The starting design is an antibody Fv that rests its heavy-chain loops on a hydrophobic patch of the target and its light chain on a more polar surface. The target is a pyridoxamine 5'-phosphate oxidase N-terminal domain-containing protein from Micrococcales. Every structure and outcome here comes from computation, with nothing measured in an assay.

Target sequence: MTAQPEIPAEYADLLEIPVASLSTVGPSGYPQVSAVWFLAEDGRIKTSIHESRQKFKNAVRTGKATWLFVDPANPYRTLEIRGDVSVEEDFPALDFMRRQFAKYGTSPEEFQGEKDEGRKVLVVTPVRVRTWG

Starting design: VH: QVQLQESGPGLVKPSETLSLTCTVSGGSMIIKTALWTWIRQSPGKGLEWIGHIDAKGITDYNPSLKSRLTISIDTSKTQFSLKLSSVTAADTAIYYCVRALWPISAIIWGQGTMVTVSS VL: DIQMTQSPSSLSASVGDRVTITCQASQDVDDDLNWYQQKPGKAPKLLIYDAAILQTGVPSRFSGSGSGTDFTFTISSLQPEDIATYFCQHDYSTPWAFGGGTKVEIK

The predicted pose of the binder on its target:
Amino acid sequence: MTAQPEIPAEYADLLEIPVASLSTVGPSGYPQVSAVWFLAEDGRIKTSIHESRQKFKNAVRTGKATWLFVDPANPYRTLEIRGDVSVEEDFPALDFMRRQFAKYGTSPEEFQGEKDEGRKVLVVTPVRVRTWG
Amino acid sequence: QVQLQESGPGLVKPSETLSLTCTVSGGSMIIKTALWTWIRQSPGKGLEWIGHIDAKGITDYNPSLKSRLTISIDTSKTQFSLKLSSVTAADTAIYYCVRALWPISAIIWGQGTMVTVSS
Amino acid sequence: DIQMTQSPSSLSASVGDRVTITCQASQDVDDDLNWYQQKPGKAPKLLIYDAAILQTGVPSRFSGSGSGTDFTFTISSLQPEDIATYFCQHDYSTPWAFGGGTKVEIK
């Protein structure tokens, strides 16, 4: 297997922006792109998500997803991460959800949505990293 | 426990400015991606999204109200406000302040305050 | 702007009945469709978000389904405490839009 590409240090600040674009491929073959909360950990891009969401189903079905990070202060400065999808459990402890929500100044206890066995961690492991700017 | 409470005059004369304040307690207004939102409910139009503001002061307004609408935020007082000018009877409604965390589905409603526009 | 058409505007049903409410969006909203319950004098309470996901603490007799433009809300066995008005709402884009509401009564 090819070694996981590294995210260049000069672009690490883009992993701290609050919202990034996640692209997955829907059942019809059309891409679905939306703004998503995320947390970068251990060289991987992760998001807490309920398994019933269409973007989760898309990502699991295809095994592939792409993240795009655009510098809020400079639209020509971007980081794209194409990667392989895996799923981690987070229920019942919700340890990952707690770490992710802390980035945003909140916690799982303040989240009104479902926190059951369907609360997963969608993990994207980089296969290709592309930068501009 | 974040709580939102609306306050302001319950009666406003036609053609005047409706002015409301939402006071936020039990939490901070500088939470990333929070959209501090106004929604109203009237017998004629039901529930209607008015607009929102973030901690940086960036706003988004319902086009139907935009020409008469100002939403403001004061994070040091943990408050955000609504001003709607040139009111008519059609602006009579219960006004709610709401915190939404974009882009996730996390929403907290205030208790609502009745505003009557009476000629 | 996206409009939500909700039906019926009111209904009467007996305790234990299955109740079904529908919403149609004027444009595709993916699964970004929420359902609220509102009792007189209270703020709306979110029951279901993203078309089918129950809020914490919401009884399992409530459910939602659909995607795109056509959505359904179901109470599998109506209880006396379910007397309320129910609303759908999309948050796919701004302005948000709400359905006209369905008043549920018991007979």
């Amino acid at each position: 297997m090819t070694a996981q590409p590294e995210i260049p240090a000069e672009y690490a600040d883009l992993l701290e922006i609050p919202v990034a674009s996640l692209s997955t491929v829907g059942p019809s073959g059309y891409p679905q792109v939306s703004a998503v909360w995320f947390l970068a950990e251990d060289g991987r891009i992760k998001t807490s998500i309920h398994e019933s969401r269409q973007k989760f189903k898309n990502a699991v079905r295809t095994g592939k997803a792409t993240w795009l990070f655009v510098d809020p202060a400079n639209p020509y400065r971007t980081l794209e991460i194409r990667g392989d999808v895996s799923v981690e459990e987070d229920f019942p402890a919700l340890d990952f959800m707690r770490r992710q929500f802390a980035k945003y100044g909140t916690s799982p206890e303040e989240f009104q949505g479902e926190k059951d066995e369907g609360r997963k961690v969608l993990v994207v492991t980089p296969v290709r990293v592309r930068t501009w700017g | 426990q974040v709580q939102l409470q609306e306050s302001g005059p319950g009666l406003v004369k036609p053609s005047e400015t409706l002015s409301l304040t939402c006071t936020v307690s039990g939490g901070s207004m500088i939470i990333k991606t929070a959209l501090w939102t106004w929604i109203r409910q009237s017998p004629g139009k039901g529930l209607e999204w008015i607009g929102h503001i973030d901690a940086k002061g960036i706003t988004d307004y319902n086009p139907s109200l935009k020409s008469r609408l100002t939403i403001s935020i004061d994070t040091s007082k943990t408050q955000f406000s609504l001003k709607l000018s040139s009111v008519t009877a059609a602006d009579t409604a219960i006004y709610y302040c709401v915190r939404a965390l974009w882009p996730i589905s996390a929403i907290i409603w205030g208790q609502g305050t009745m505003v009557t526009v009476s000629s | 702007d996206i409009q939500m058409t909700q039906s019926p505007s009111s209904l009467s049903a007996s305790v234990g009945d299955r109740v079904t409410i529908t919403c149609q969006a004027s444009q595709d909203v993916d699964d970004d469709l929420n359902w609220y319950q509102q009792k007189p004098g209270k703020a709306p309470k979110l029951l279901i978000y993203d078309a089918a996901i129950l809020q914490t603490g919401v009884p399992s007799r409530f459910s939602g389904s659909g995607s795109g433009t056509d959505f359904t809300f179901t109470i599998s066995s109506l209880q006396p405490e379910d007397i309320a008005t129910y609303f759908c709402q999309h948050d796919y884009s701004t302005p948000w839009a709400f359905g006209g509401g369905t008043k549920v009564e018991i007979k």

Binder residues carry H: or L: for the heavy or light chain, and target residues have no prefix. Numbering runs sequentially along each chain, following no antibody scheme.

CDR-H3 lies across V19, A35, V36, W37, F101 and F111, while CDR-H1 meets P18, W37 and Y104. On the light chain, L:D31, L:D32 and L:D50 form salt bridges with R53, and CDR-L2 and framework residue L:Y49 follow the loop from Q112 to E114.

## Variant 1

H:I104P/L:Y49F changes an isoleucine that lies against W37, F101 and F111, and a tyrosine that touches G113 and hydrogen-bonds to R119 and the E114 backbone. Were the binder to take on both, the predicted result would be a large loss of binding, so they are dropped.

No reliable binding mode emerges. Proline may distort CDR-H3, and phenylalanine lacks the hydrogen-bonding hydroxyl, but their effects cannot be separated.

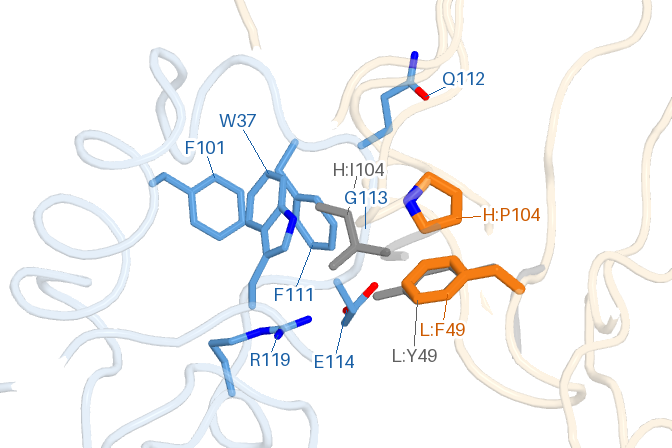
H:I104P/L:Y49F is laid onto the earlier design's pose near W37, F111, E114 and R119, with old side chains gray, new ones orange and target residues blue. The close-ups each come from a single predicted structure, whose polar contacts are dashed; some don't hold up in repeat predictions, and the text doesn't count them.

## Variant 2

H:W102F shrinks a residue that covers V19 and A35 and hydrogen-bonds through its backbone to W37. The edit has essentially no effect on predicted binding, and the starting design stays.

Phenylalanine makes the same contacts, suggesting that the smaller ring suffices.

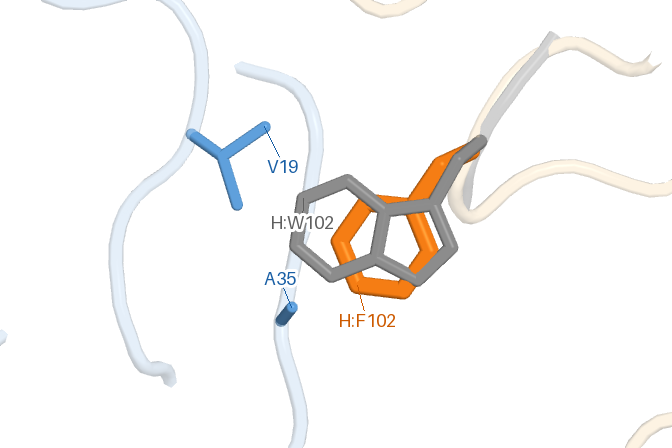
H:W102F is shown with V19 and A35.

## Variant 3

In H:W36F/H:A106V, the tryptophan has no lasting target contact and the alanine touches F111. Should the pair be adopted, the target is expected to be held about equally tightly, so it is not kept.

Valine still meets F111, and its extra bulk finds no new partner here.

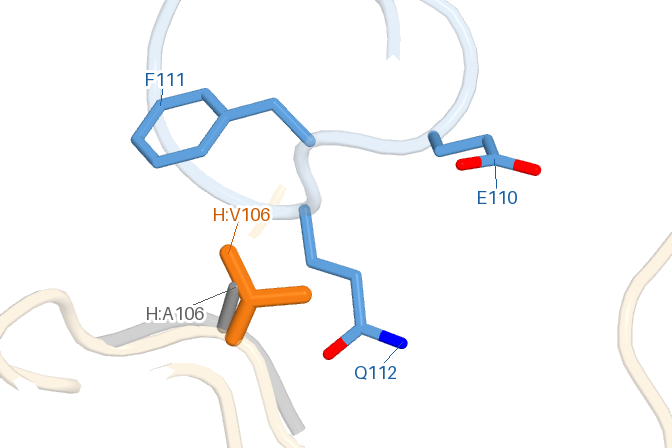
H:A106V is shown beside E110, F111 and Q112.

## Variant 4

H:T33S/H:I104L/L:D50E makes conservative swaps. The threonine hydrogen-bonds to W37 and touches Y104, the isoleucine meets W37, F101 and F111, and the aspartate pairs with R53. This variant is predicted to bind far less tightly than the starting design and is discarded.

It cannot be placed on the target with confidence. Exact shape or reach probably matters at one or more of these positions.

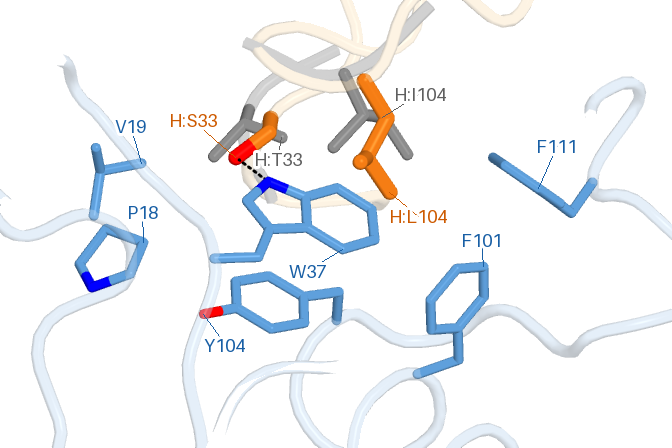
H:T33S and H:I104L are shown among W37, F101, Y104 and F111.

## Variant 5

H:I30Y replaces a CDR-H1 residue that does not consistently reach the target. Making this edit would improve computed binding, and the variant becomes the best design so far.

The tyrosine has no stable target partner either, so its contacts do not explain the gain. An effect on loop conformation is possible.

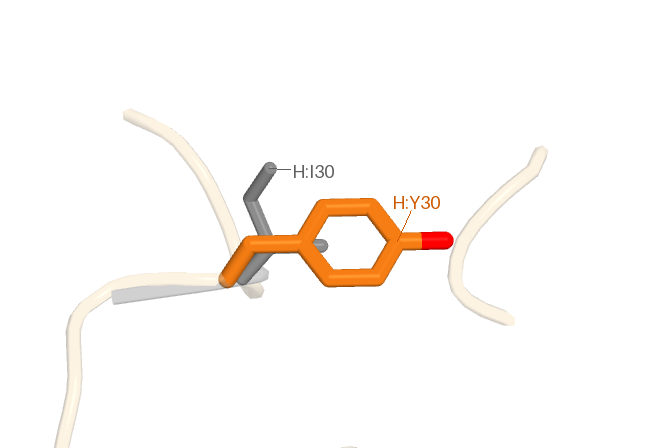
H:I30Y is shown with no target residue close enough to draw.

## Variant 6

L:D50R reverses the charge of an aspartate salt-bridged to R53. The edit greatly weakens predicted binding and is rejected.

The arginine still lies against R53, now putting like charges together, and L:D31 loses its bonds to R53 and the Q54 backbone. Repulsion probably unsettles the acidic cluster. New bonds from H:R99 to E110 and from the H:I107 backbone to Q112 do not compensate.

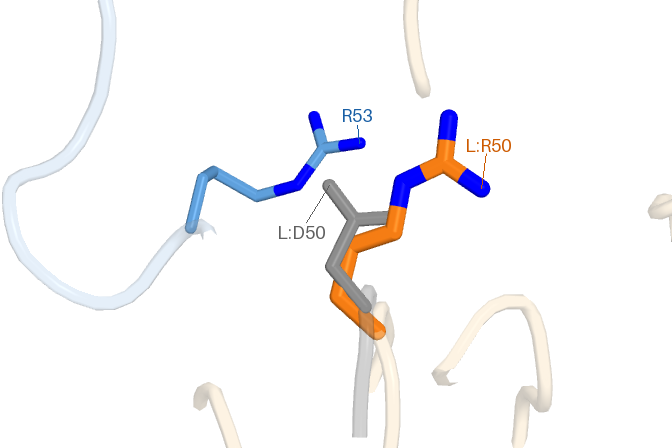
L:D50R is shown next to R53.

## Variant 7

H:Y30K/H:I31V/H:I104V changes the recently added tyrosine, an isoleucine grazing Y104 and G105, and the isoleucine against W37, F101 and F111. Should these edits be adopted, the modelled hold on the target will be weaker, so they are left out.

H:K30 and H:V31 only brush the target. H:V104 keeps W37 but loses both phenylalanines, and the backbone bond between L:L54 and E114 goes. Valine may be too short for this aromatic patch, though the other edits could contribute.

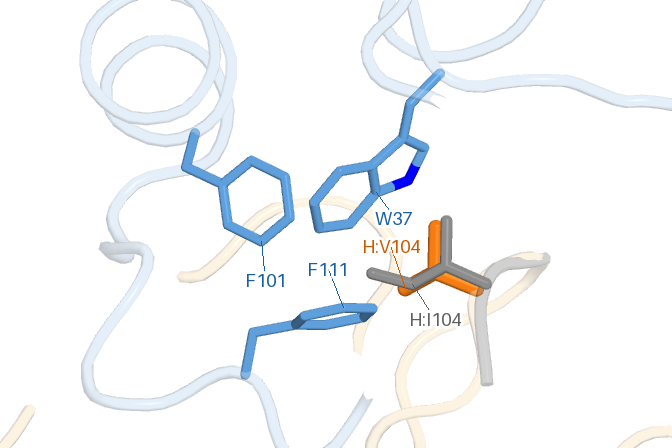
H:I104V is shown with W37, F101 and F111.

## Variant 8

L:D31M replaces an aspartate that pairs with R53 and hydrogen-bonds to the Q54 backbone. The variant is computed to bind far less tightly than the best design so far and is dropped.

Its placement is too uncertain to read contacts from. Methionine cannot reproduce the carboxylate's interactions, which suggests that they help anchor the light chain.

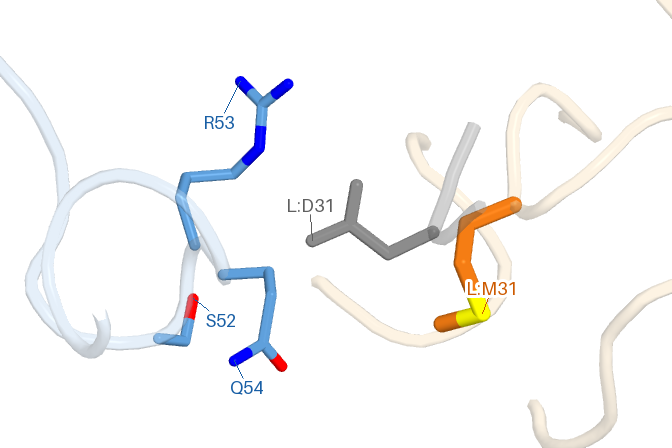
L:D31M is shown near S52, R53 and Q54.

## Variant 9

H:A55L/H:W102F pairs an edit at a noncontacting CDR-H2 alanine with the earlier ring swap over V19 and A35. Were the binder to take on both, predicted binding would improve, and both are carried forward.

H:F102 preserves the tryptophan's contacts, H:L55 finds no steady partner, and H:K32 leaves P18. Since H:W102F alone is neutral in the starting design, the leucine or the combination may be responsible. The contacts offer no mechanism.

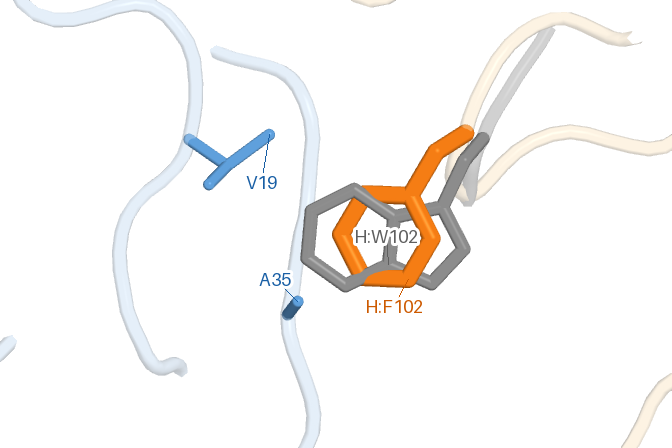
H:W102F is shown beside V19 and A35.

## Variant 10

H:W36F/H:A106V/L:Q55L revisits two heavy-chain positions, neither now in steady contact with the target, and changes a glutamine that touches and hydrogen-bonds to Q112. The combination improves modelled binding and becomes the best design so far.

H:V106 meets F111 and Q112, L:L55 rests on Q112 without the hydrogen bond, and H:F36 stays out of contact. H:I31 gains T106, and L:Y49 and L:I53 engage E114, while H:P103 loses V36 and W37 and H:I104 loses F111. Closer nonpolar packing around Q112 may explain the gain. The heavy-chain pair is neutral in variant 3, which points toward L:Q55L, but the background has since changed.

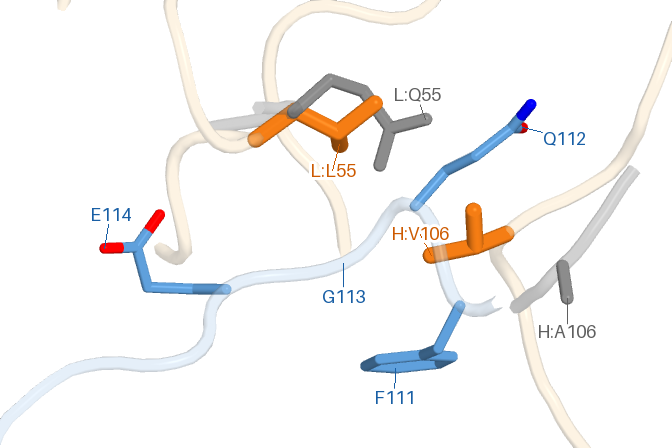
H:A106V and L:Q55L are shown along F111, Q112, G113 and E114.

## Variant 11

H:P103I/H:V106T/L:T56Y alters a proline on A35, the valine on F111 and Q112, and a threonine hydrogen-bonded to E114. Should this set be adopted, the target is expected to be held much more weakly, so it is set aside.

H:I103 spreads over V19, A35, V36 and W37, H:T106 keeps only F111, and L:Y56 bonds backbone to backbone with Q112. Other contacts appear elsewhere, although L:D31 loses Q54. These changes do not readily explain so large a drop. Losing proline's rigidity or placing a hydroxyl against F111 might be costly.

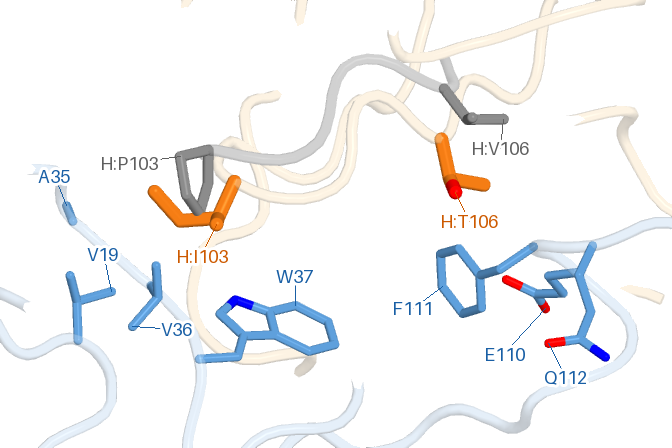
H:P103I and H:V106T are shown with V19, A35, V36, W37, F111 and Q112.

## Variant 12

L:Y49R replaces the framework tyrosine that touches G113 and hydrogen-bonds to the E114 backbone. This variant is predicted to bind more tightly than the best design so far and takes its place.

Arginine lies against F111 and forms a salt bridge with E114, which apparently outweighs its proximity to the positive R119. H:P103 also regains V36 and W37, and L:D31 settles against R53, while H:V106 loses Q112.

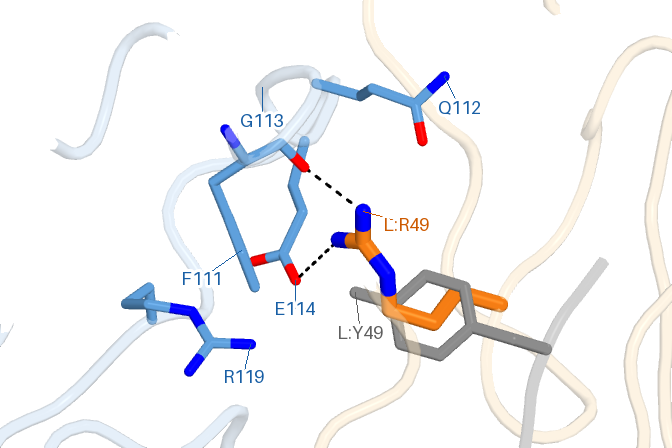
L:Y49R is shown among F111, G113, E114 and R119.

## Variant 13

L:L55I moves the branch point of the side chain resting on Q112. Making this edit would reduce predicted binding, so leucine stays.

Isoleucine touches G113 instead. L:R49 leaves F111 and approaches the like-charged R53, and L:L54 loses its backbone bond to K115. Branching nearer the backbone seems to shift how this region fits the target loop.

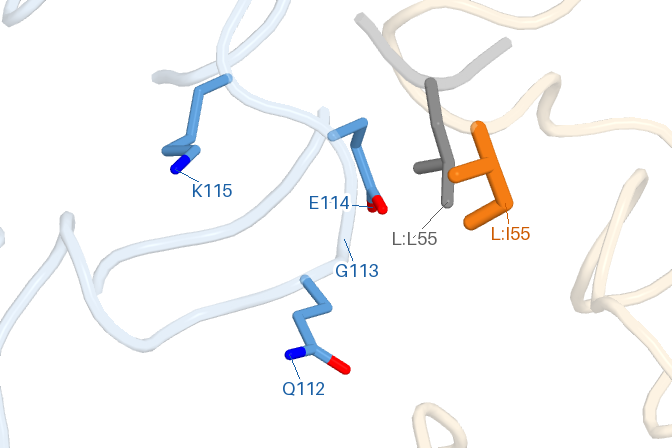
L:L55I is shown beside Q112, G113, E114 and K115.

## Variant 14

H:I31D puts a charge where isoleucine leans on T106. The edit sharply weakens computed binding and is not kept.

Aspartate contacts Y104, while neighbouring H:K32 loses its packing on Y104 and its hydrogen bonds to the K103 and Y104 backbones. H:L101 picks up T106. The carboxylate probably suits this spot poorly and pulls CDR-H1 out of register.

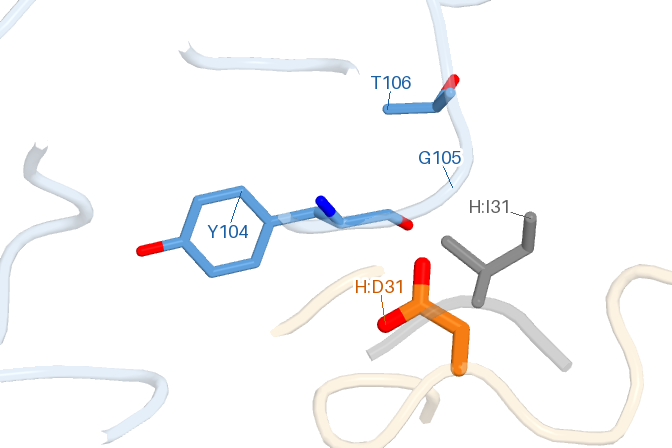
H:I31D is shown near Y104, G105 and T106.

## Variant 15

H:T33V/H:F102H/L:R49Y changes the threonine at W37 and Y104, the phenylalanine over V19 and A35, and the arginine at F111 and E114. Should all three be adopted, the predicted hold on the target will be far weaker, so none is retained.

No dependable complex emerges. The reversion undoes a favorable edit, valine cannot make threonine's side-chain hydrogen bond, and histidine brings polarity to a nonpolar patch. Any of these could contribute.

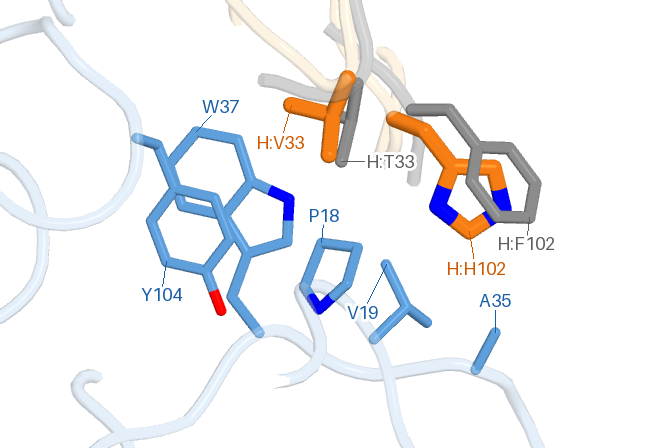
H:T33V and H:F102H are shown with V19, A35, W37 and Y104.

## Variant 16

H:L101V/L:D50I edits a leucine against W37 and an aspartate paired with R53. The variant is modelled as binding far less tightly than the best design so far and is discarded.

H:V101 keeps W37 and adds F111, while L:I50 touches R53 without a salt bridge. The missing charge is a likely cause, consistent with variant 6. However, H:T33 also loses its packing on W37 and Y104, so the valine may share the blame.

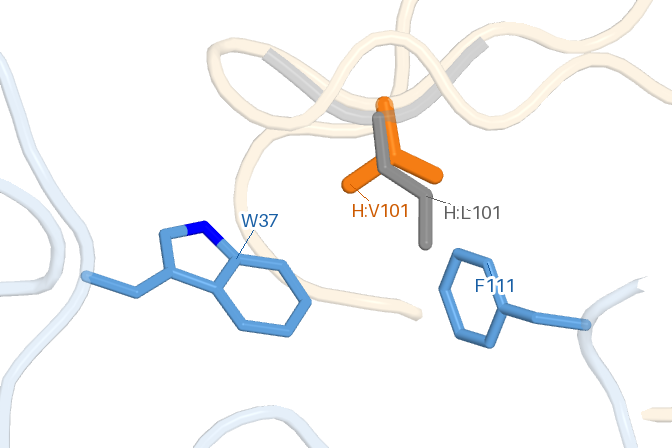
H:L101V is shown with W37 and F111.

## Variant 17

H:T33H enlarges the threonine that hydrogen-bonds to W37 and nestles against both W37 and Y104. Were the binder to take on this edit, the expected result would be a large loss of binding, so threonine stays.

Histidine contacts P18 and Y104 but gives up W37, and L:T56 loses a hydrogen bond to the G113 backbone. The ring is probably too bulky to take threonine's place beside the indole.

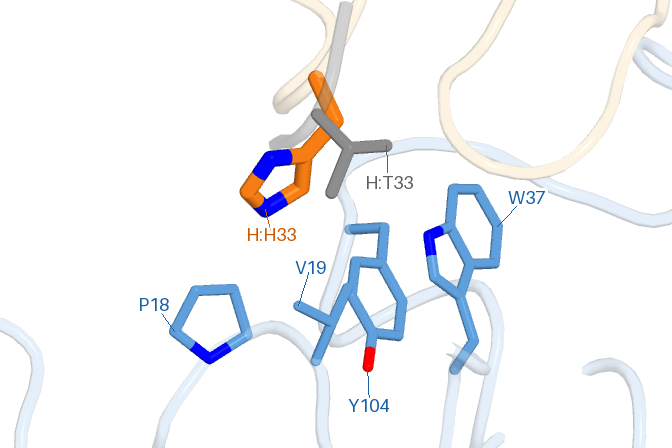
H:T33H is shown among P18, V19, W37 and Y104.

## The resulting design

The best design overall is variant 12, which carries H:I30Y/H:W36F/H:A55L/H:W102F/H:A106V/L:Y49R/L:Q55L. It is predicted to bind far better than the start, with a confidently modelled interface.

Final design: VH: QVQLQESGPGLVKPSETLSLTCTVSGGSMYIKTALFTWIRQSPGKGLEWIGHIDLKGITDYNPSLKSRLTISIDTSKTQFSLKLSSVTAADTAIYYCVRALFPISVIIWGQGTMVTVSS VL: DIQMTQSPSSLSASVGDRVTITCQASQDVDDDLNWYQQKPGKAPKLLIRDAAILLTGVPSRFSGSGSGTDFTFTISSLQPEDIATYFCQHDYSTPWAFGGGTKVEIK

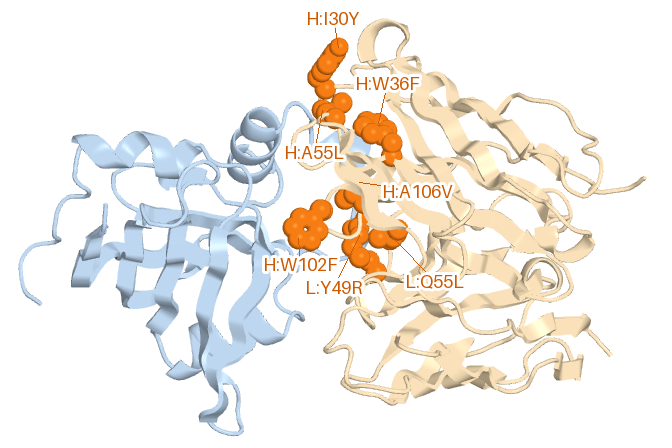
The whole final complex is shown with the target pale blue, the binder pale orange and side chains that differ from the start as orange spheres.

## What this target wants

Around W37, the predictions favor a closely fitted, nonpolar CDR-H3: H:L101, phenylalanine or tryptophan at H:102, H:P103 and H:I104, with H:V106 against F111. Every variant replacing H:I104 fares worse, although each carries other edits too. In CDR-H1, they favor the small, hydrogen-bonding H:T33 at W37 and the hydrophobic H:I31 on T106, with H:K32 bonded to the K103 and Y104 backbones.

On the light chain, they favor aspartates at L:31, L:32 and L:50 around R53, though L:D32 is never varied. Along F111 to K115, they favor arginine at L:49 to pair with E114, leucine at L:55 on Q112, and backbone hydrogen bonds from L:L54 and L:T56. Positions outside the contact surface also deserve attention, as H:Y30 shows.

The predictions argue against neutral or positive replacements for the aspartates facing R53, an acid at H:31, a bulky ring at H:33 and isoleucine at L:55. Even a conservative swap can cost predicted binding when it changes a side chain's shape at this interface.